The target is the heme-degrading monooxygenase HmoA from Cellvibrionaceae.

Target sequence: MIHVLIERHIGTDLESTYEAMARSTLQGAYQAAGFINGETFYDMNNHRHHYVLSKWRTLSDWQRWFHSDQRREMIGQLSAVLDGPEKITLLEN

Starting nanobody sequence: QLQLVESGGGLVQAGGSMRLSCAASRNTVNYLVGWHRQAPGKQRELVAKIRRESPYYADSVKGRFTISRDNTKNTVYLQMNSLKVEDTAVYYCAAFSVETLKWYWGQGTQVTVSS

Co-folded model of the target and the binder:
Amino acid sequence: MIHVLIERHIGTDLESTYEAMARSTLQGAYQAAGFINGETFYDMNNHRHHYVLSKWRTLSDWQRWFHSDQRREMIGQLSAVLDGPEKITLLEN
Amino acid sequence: QLQLVESGGGLVQAGGSMRLSCAASRNTVNYLVGWHRQAPGKQRELVAKIRRESPYYADSVKGRFTISRDNTKNTVYLQMNSLKVEDTAVYYCAAFSVETLKWYWGQGTQVTVSS
């Protein structure tokens, strides 16, 4: 069982657009094999610094979703409203 | 549909400067407008973008390139200073509609930096 932390920096005045697109992306992940749950957060001191924390059954399940055409298309559109690439951290305990 | 036309590319010596222009067929106030580039054998990459008055630059060009917008001319500019051979690429103007979530692309302009 693993956790995936994704950090994103949202472009100026794009928070509402990002939130709608990010919700759609997370709904796609809910359909992926091995997805368990996910939550979104933002930095209390910087509302353009967002996080997605998701839990996956296995690393292979996450990698299949990460490299899927579905995710690639969604992230391609989402990247338009980000300042820079998303940062992904894989976590286990 | 929104049309974008790039101009100002060409040949320039390393260390030189060049300004690219992107003329839009209508105002771009509701668009995120920017420049992407593609070198031979590489993937297209973001260079700079601007929303309203807030620019963003890729690390590889920060401090050397400046993006600006003239809303009275429906034109976005890329001022490129201290050019390097690795800046050689086809440069594309691109716009993203925050309302429709649709991309629009120009046809590109070649920039060649010689040593």

All structures and outcomes are computed predictions, and none has been measured in the laboratory.

## Aspartate at position 96

The first variant introduces Phe96Asp into CDR3 of the starting nanobody (numbered sequentially), which serves as the initial reference. The original ring rests against target Ala80. Predicted binding is far weaker, and no reliable pose is obtained. A charged carboxylate is probably a poor partner for the nonpolar alanine side chain.

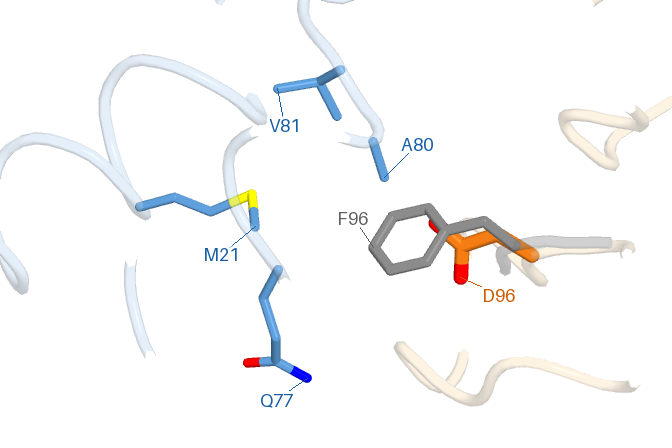
Phe96Asp is overlaid on the reference pose, with the old side chain in gray, the new one in orange, and target Met21, Gln77, Ala80 and Val81 in blue. Only one of the repeated predictions is pictured each time, with dashes for its possible hydrogen bonds; the description keeps to bonds found in a majority of the models.

## Methionine at position 103

Trp103Met replaces another CDR3 aromatic that lies against target Ala80. The variant ranks far lower than the reference. Its placement is uncertain, but a flexible methionine, although hydrophobic, presumably cannot reproduce the broad, rigid face that the indole offers the target helix.

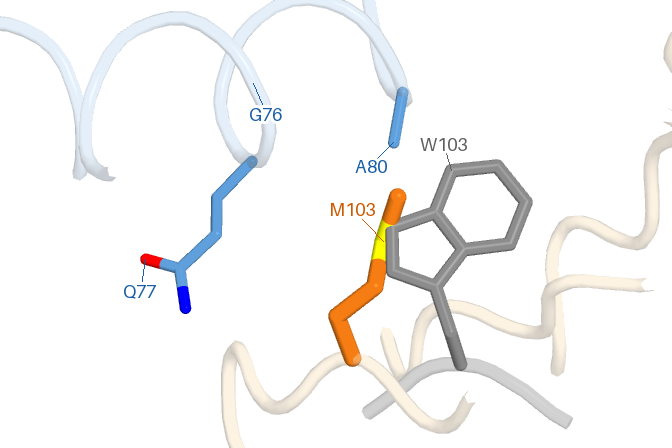
Trp103Met is shown with target Gly76, Gln77 and Ala80.

## Isoleucine at position 96

Phe96Ile exchanges the ring on target Ala80 for a branched aliphatic group. The mutation is predicted to impair binding, though less severely than aspartate. No dependable pose emerges, but the ranking suggests that hydrophobicity supplies only part of what phenylalanine provides.

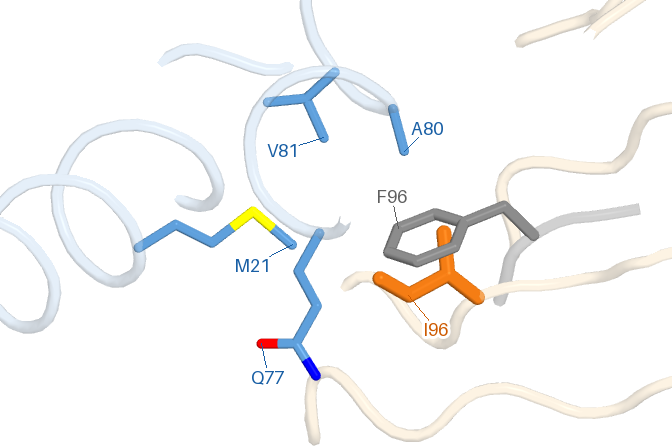
Phe96Ile appears beside target Met21, Gln77, Ala80 and Val81.

## Arginine at position 54

In CDR2, Ser54Arg places a long, positively charged side chain where serine touches target Thr12. The variant is inferior by the score, and its contacts cannot be assigned with confidence. Arginine may be difficult to accommodate so close to the target loop.

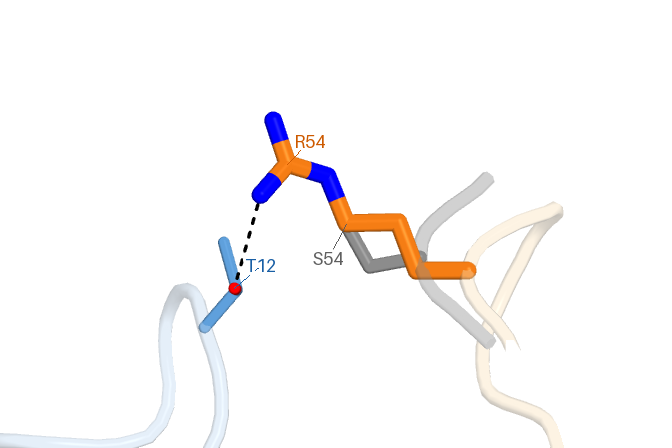
Ser54Arg is drawn next to target Thr12.

## Asparagine at position 96

Phe96Asn substitutes a small, neutral amide for the ring that meets target Ala80. It is predicted to be very harmful, and the complex has no well-defined arrangement. Since asparagine fares much like aspartate, the loss of nonpolar bulk is a likelier cause than charge alone.

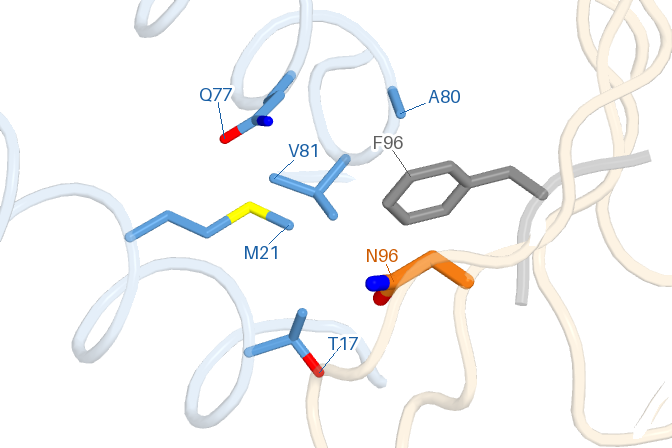
Phe96Asn is shown among target Thr17, Met21, Gln77, Ala80 and Val81.

## Arginine at position 56

Tyr56Arg alters the CDR2 residue that lies along target Asp83 and Gly84. Predicted binding is much weaker, with no trustworthy pose. Although arginine could in principle pair with the aspartate, a flat ring may better suit the exposed backbone around the glycine.

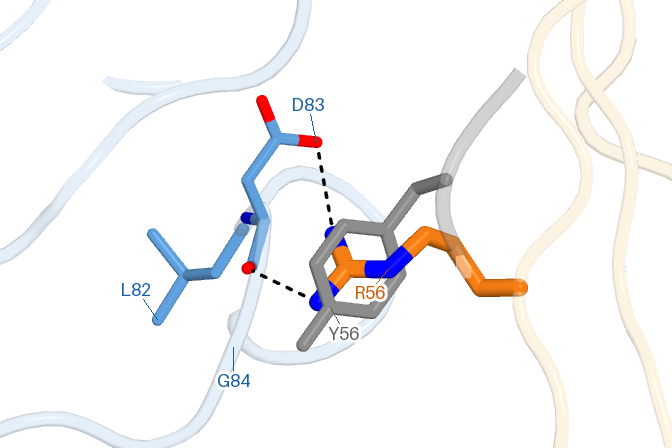
Tyr56Arg appears with target Leu82, Asp83 and Gly84.

## Alanine at position 54

Ser54Ala removes the hydroxyl from the serine beside target Thr12. The mutation is predicted to be harmless but offers no clear gain, so the starting design remains the reference. Alanine still touches Thr12, which suggests that this contact does not depend on the hydroxyl.

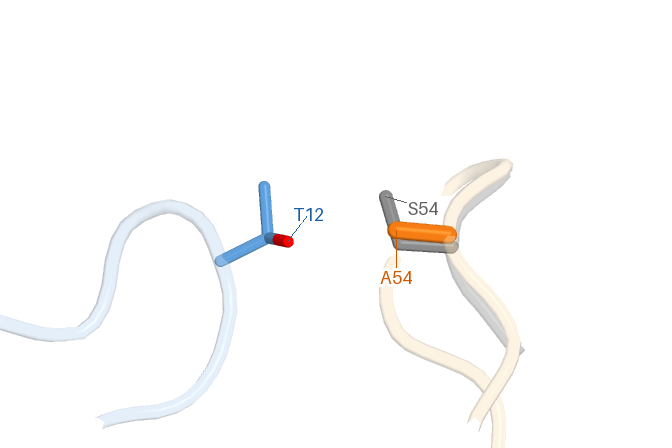
Ser54Ala is shown beside target Thr12.

## Phenylalanine at position 51

Arg51Phe puts an aromatic ring in place of the CDR2 arginine that leans on target Leu14. The variant is far superior by the score and becomes the reference.

Phe51 contacts both Asp13 and Leu14 of the target. Elsewhere, binder Leu32 reaches target Leu14, binder Phe96 reaches target Met21, and binder Lys49 adds a hydrogen bond to the backbone of target Ser79. The salt bridge from binder Arg52 to Asp13 is lost. The ring probably complements the leucine better than a charged side chain does, and may help neighboring residues settle against the target.

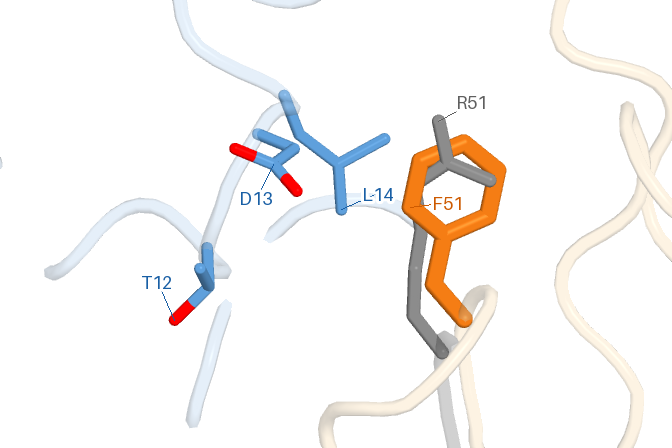
Arg51Phe is drawn with target Thr12, Asp13 and Leu14.

## Leucine at position 51

Phe51Leu makes the side chain covering target Asp13 and Leu14 aliphatic. This variant ranks far lower than the new reference.

Leu51 retains only the Leu14 contact. Binder Leu32 separates from Leu14, and binder Tyr56 from target Gly84, while binder Lys49 loses its bond to target Ser79 and gains a salt bridge with target Asp83. These scattered changes suggest that the shape of the ring helps to seat the wider interface.

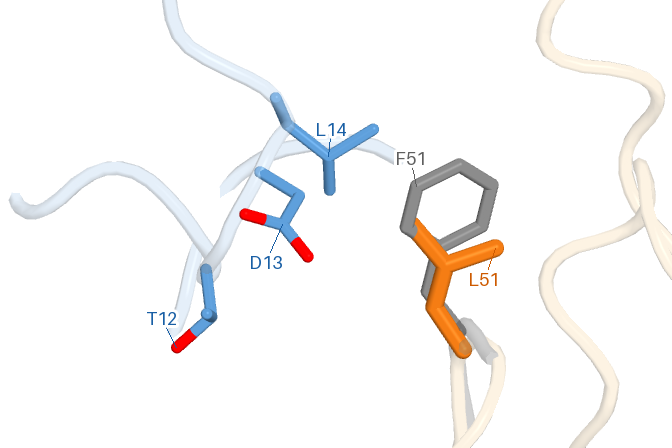
Phe51Leu appears against target Thr12, Asp13 and Leu14.

## Positions 98 and 101

Val98Leu/Leu101Tyr enlarges two CDR3 residues. Val98 only grazes target Leu14 and Thr17, whereas Leu101 rests on target Met21 and forms a backbone hydrogen bond with target Gln77. The pair is predicted to improve binding and is carried forward.

Leu98 now sits against Leu14, and Tyr101 spans Thr17, Met21 and Gln77 while preserving the backbone bond. Binder Arg52 regains its salt bridge with target Asp13, and binder Trp103 forms a hydrogen bond to the backbone of target Gly76. The larger side chains plausibly fill space at the interface, although neither mutation can be credited separately.

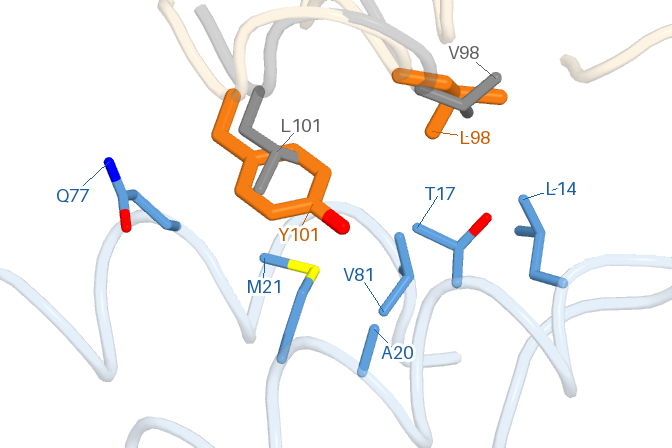
Val98Leu/Leu101Tyr is shown with target Leu14, Thr17, Met21 and Gln77.

## Glycine at 51 and aspartate at 54

Phe51Gly/Ser54Asp removes the ring from target Asp13 and Leu14 and makes the residue touching target Thr12 acidic. Predicted binding is weaker.

Neither new residue holds a persistent contact. Binder Leu98 leaves Leu14, the Arg52 salt bridge breaks, and binder Tyr56 loses a hydrogen bond to the backbone of target Gly84. New contacts from binder Glu53 to Thr12 and from binder Lys49 to target Asp83, including a salt bridge in the latter case, apparently do not compensate. Both lost packing and repulsion near Asp13 could contribute.

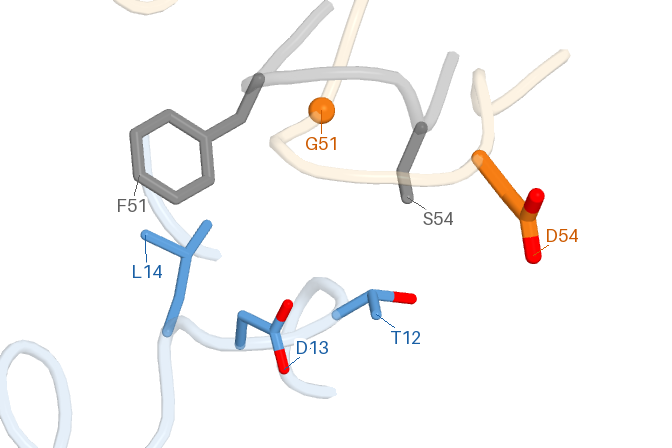
Phe51Gly/Ser54Asp is drawn beside target Thr12, Asp13 and Leu14.

## Isoleucine at position 51

Phe51Ile sets a β-branched side chain where the ring meets target Asp13 and Leu14. The mutation is predicted to be harmful. Ile51 merely brushes target Thr12 and Leu14, and binder Leu32 and Tyr56 lose their packing against target Val81 and Gly84, respectively. Binder Lys49 again pairs with target Asp83. Like leucine, isoleucine seems unable to cover this loop as a ring does.

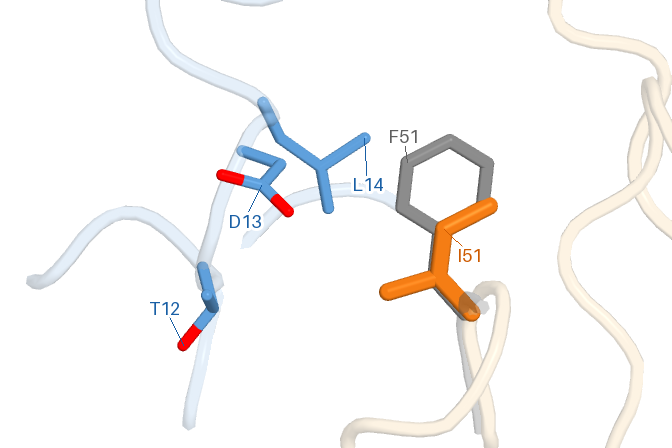
Phe51Ile appears with target Thr12, Asp13 and Leu14.

## Valine at position 32

Leu32Val shortens a CDR1 side chain in contact with target Leu14 and Val81. The variant ranks higher and is adopted as the reference. Val32 keeps the Leu14 contact but no longer reaches Val81, so the contacts do not explain the gain.

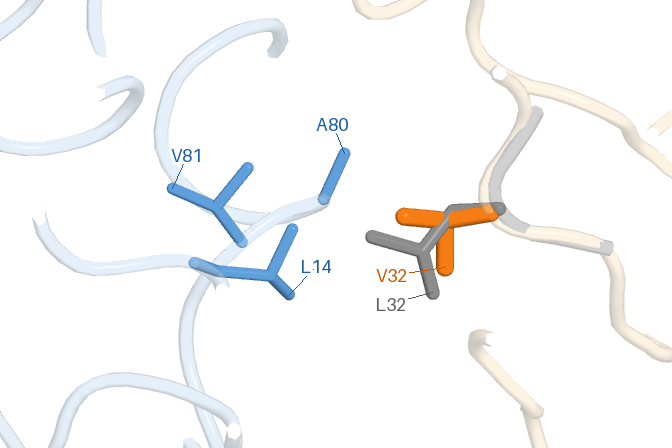
Leu32Val is shown near target Leu14, Ala80 and Val81.

## Arginine at position 51

Phe51Arg restores the starting residue in place of the ring on target Asp13 and Leu14. By the score, the result is inferior to the reference. Arginine touches only Leu14, consistent with broader coverage by the ring remaining useful after the changes in CDR1 and CDR3.

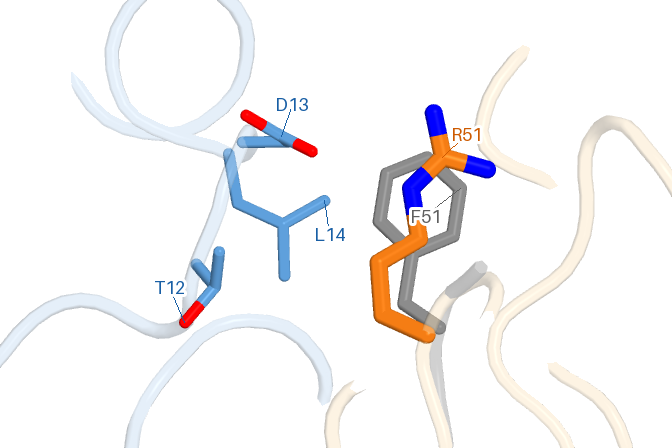
Phe51Arg is drawn against target Thr12, Asp13 and Leu14.

## Positions 51 and 96

Phe51Gly/Phe96Tyr deletes the side chain on target Asp13 and Leu14 and adds a hydroxyl to the ring that now contacts target Met21, Gln77 and Ala80. Together, the mutations are predicted to impair binding severely, and the pose is unresolved. Burying a hydroxyl may compound the loss of packing at position 51, but the tyrosine is not tested alone.

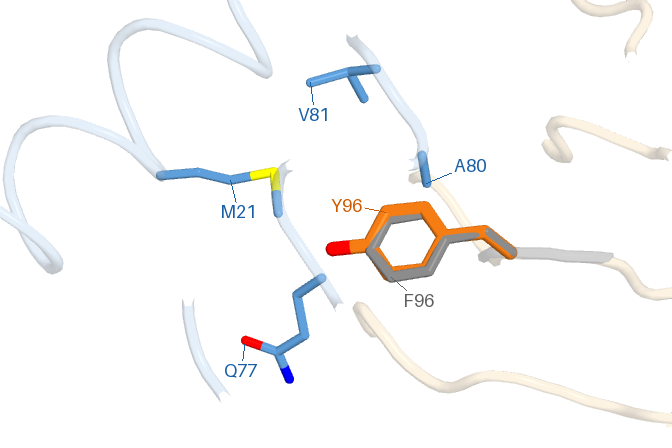
The Phe96Tyr mutation is overlaid on the reference pose, with target Met21, Gln77, Ala80 and Val81.

## Tyrosine at 51 and histidine at 54

Phe51Tyr/Ser54His adds a hydroxyl to the ring on target Asp13 and Leu14 and replaces the serine at target Thr12 with histidine. Predicted binding is essentially unchanged, and the reference is retained. Both residues preserve the earlier contacts, and His54 adds a hydrogen bond to Asp13 without evident net benefit. The result supports a preference for an aromatic ring at position 51 and suggests that position 54 need not be small.

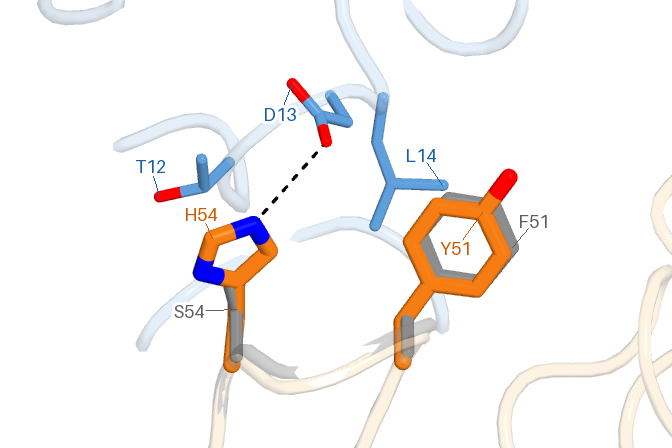
Phe51Tyr/Ser54His appears beside target Thr12, Asp13 and Leu14.

## Positions 51 and 56

Phe51Asp/Tyr56Arg substitutes charged residues for two CDR2 rings, the first on target Asp13 and Leu14, the second on target Asp83 and Gly84 with a hydrogen bond to the glycine backbone. The variant ranks much lower and cannot be placed reliably. Tyr56Arg alone was already very unfavorable in the starting design, and Asp51 may additionally repel Asp13.

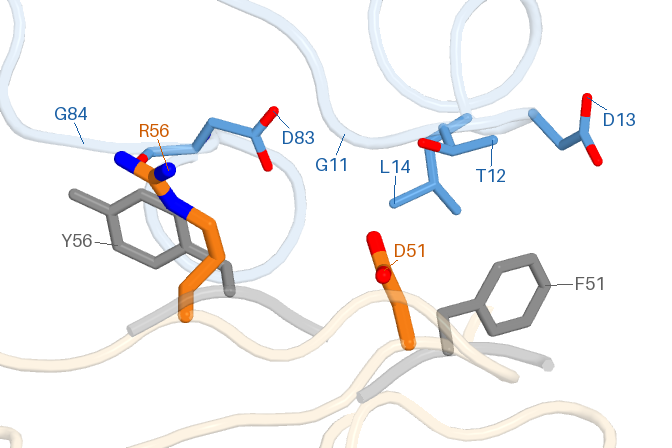
Phe51Asp/Tyr56Arg is shown with target Asp13, Leu14, Asp83 and Gly84.

## Positions 96 and 103

Phe96Leu/Trp103Asp replaces both rings that meet target Ala80. In the reference, Phe96 also touches target Met21 and Gln77, and Trp103 donates a hydrogen bond to the backbone of target Gly76. Predicted binding is far weaker.

The nanobody shifts on the target, neither new residue maintains a contact, and binder Arg52 loses its salt bridge with target Asp13. The two aromatics probably anchor CDR3 on the helix, in agreement with the single mutations at these positions.

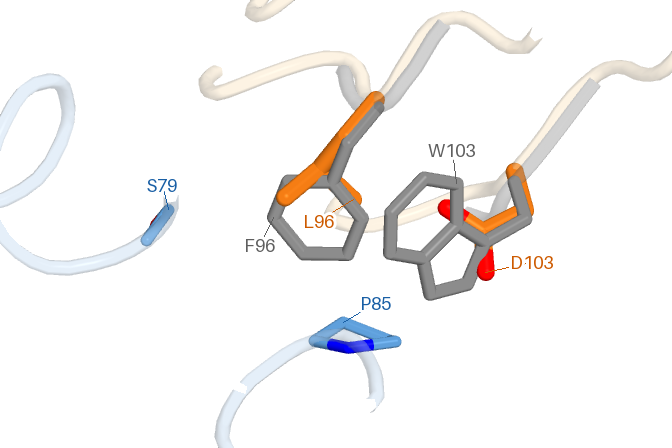
Phe96Leu/Trp103Asp is shown with the reference binder overlaid on the new pose, near target Ser79 and Pro85.

## The resulting design and its interface

The best design carries Leu32Val/Arg51Phe/Val98Leu/Leu101Tyr. It ranks far higher than the starting nanobody, and its interface is predicted with confidence.

Final sequence: QLQLVESGGGLVQAGGSMRLSCAASRNTVNYVVGWHRQAPGKQRELVAKIFRESPYYADSVKGRFTISRDNTKNTVYLQMNSLKVEDTAVYYCAAFSLETYKWYWGQGTQVTVSS

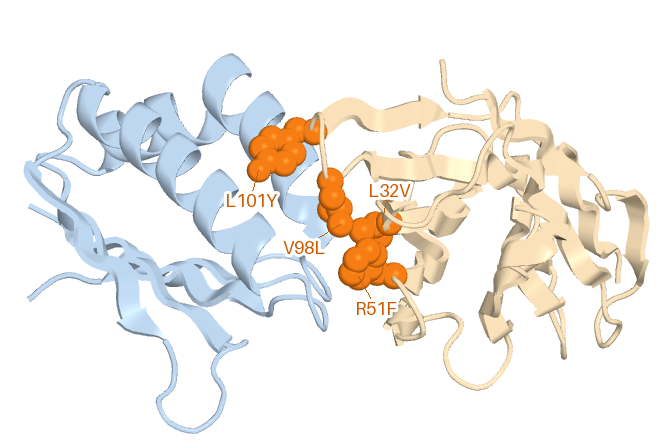
The final complex is shown with the target in pale blue, the binder in pale orange, and the side chains that differ from the start as orange spheres.

The predictions favor a binder that presents aromatic rings to both the helices and the loops of this site. On the helical side, binder Phe96 and Trp103 cover target Ala80, with Phe96 extending to Met21 and Gln77. On the loops, position 51 favors a ring over target Asp13 and Leu14, either phenylalanine or, at least alongside His54, tyrosine. Binder Tyr56 lies along target Asp83 and Gly84.

Around these rings, the predictions prefer valine to leucine at binder position 32, and the larger Leu98 and Tyr101, taken as a pair, against target Leu14 and Met21. Binder Lys49 bonds to the backbone of target Ser79, Ala80 and Leu82, and binder Arg52 pairs with target Asp13, although neither is tested by mutation. Position 54 accepts serine, alanine or, with Tyr51, histidine, but arginine is disfavored. The changes most consistently predicted to weaken binding, and thus the ones to avoid, replace the rings at positions 51, 56, 96 and 103 with nonaromatic residues, including hydrophobic ones wherever these are tried.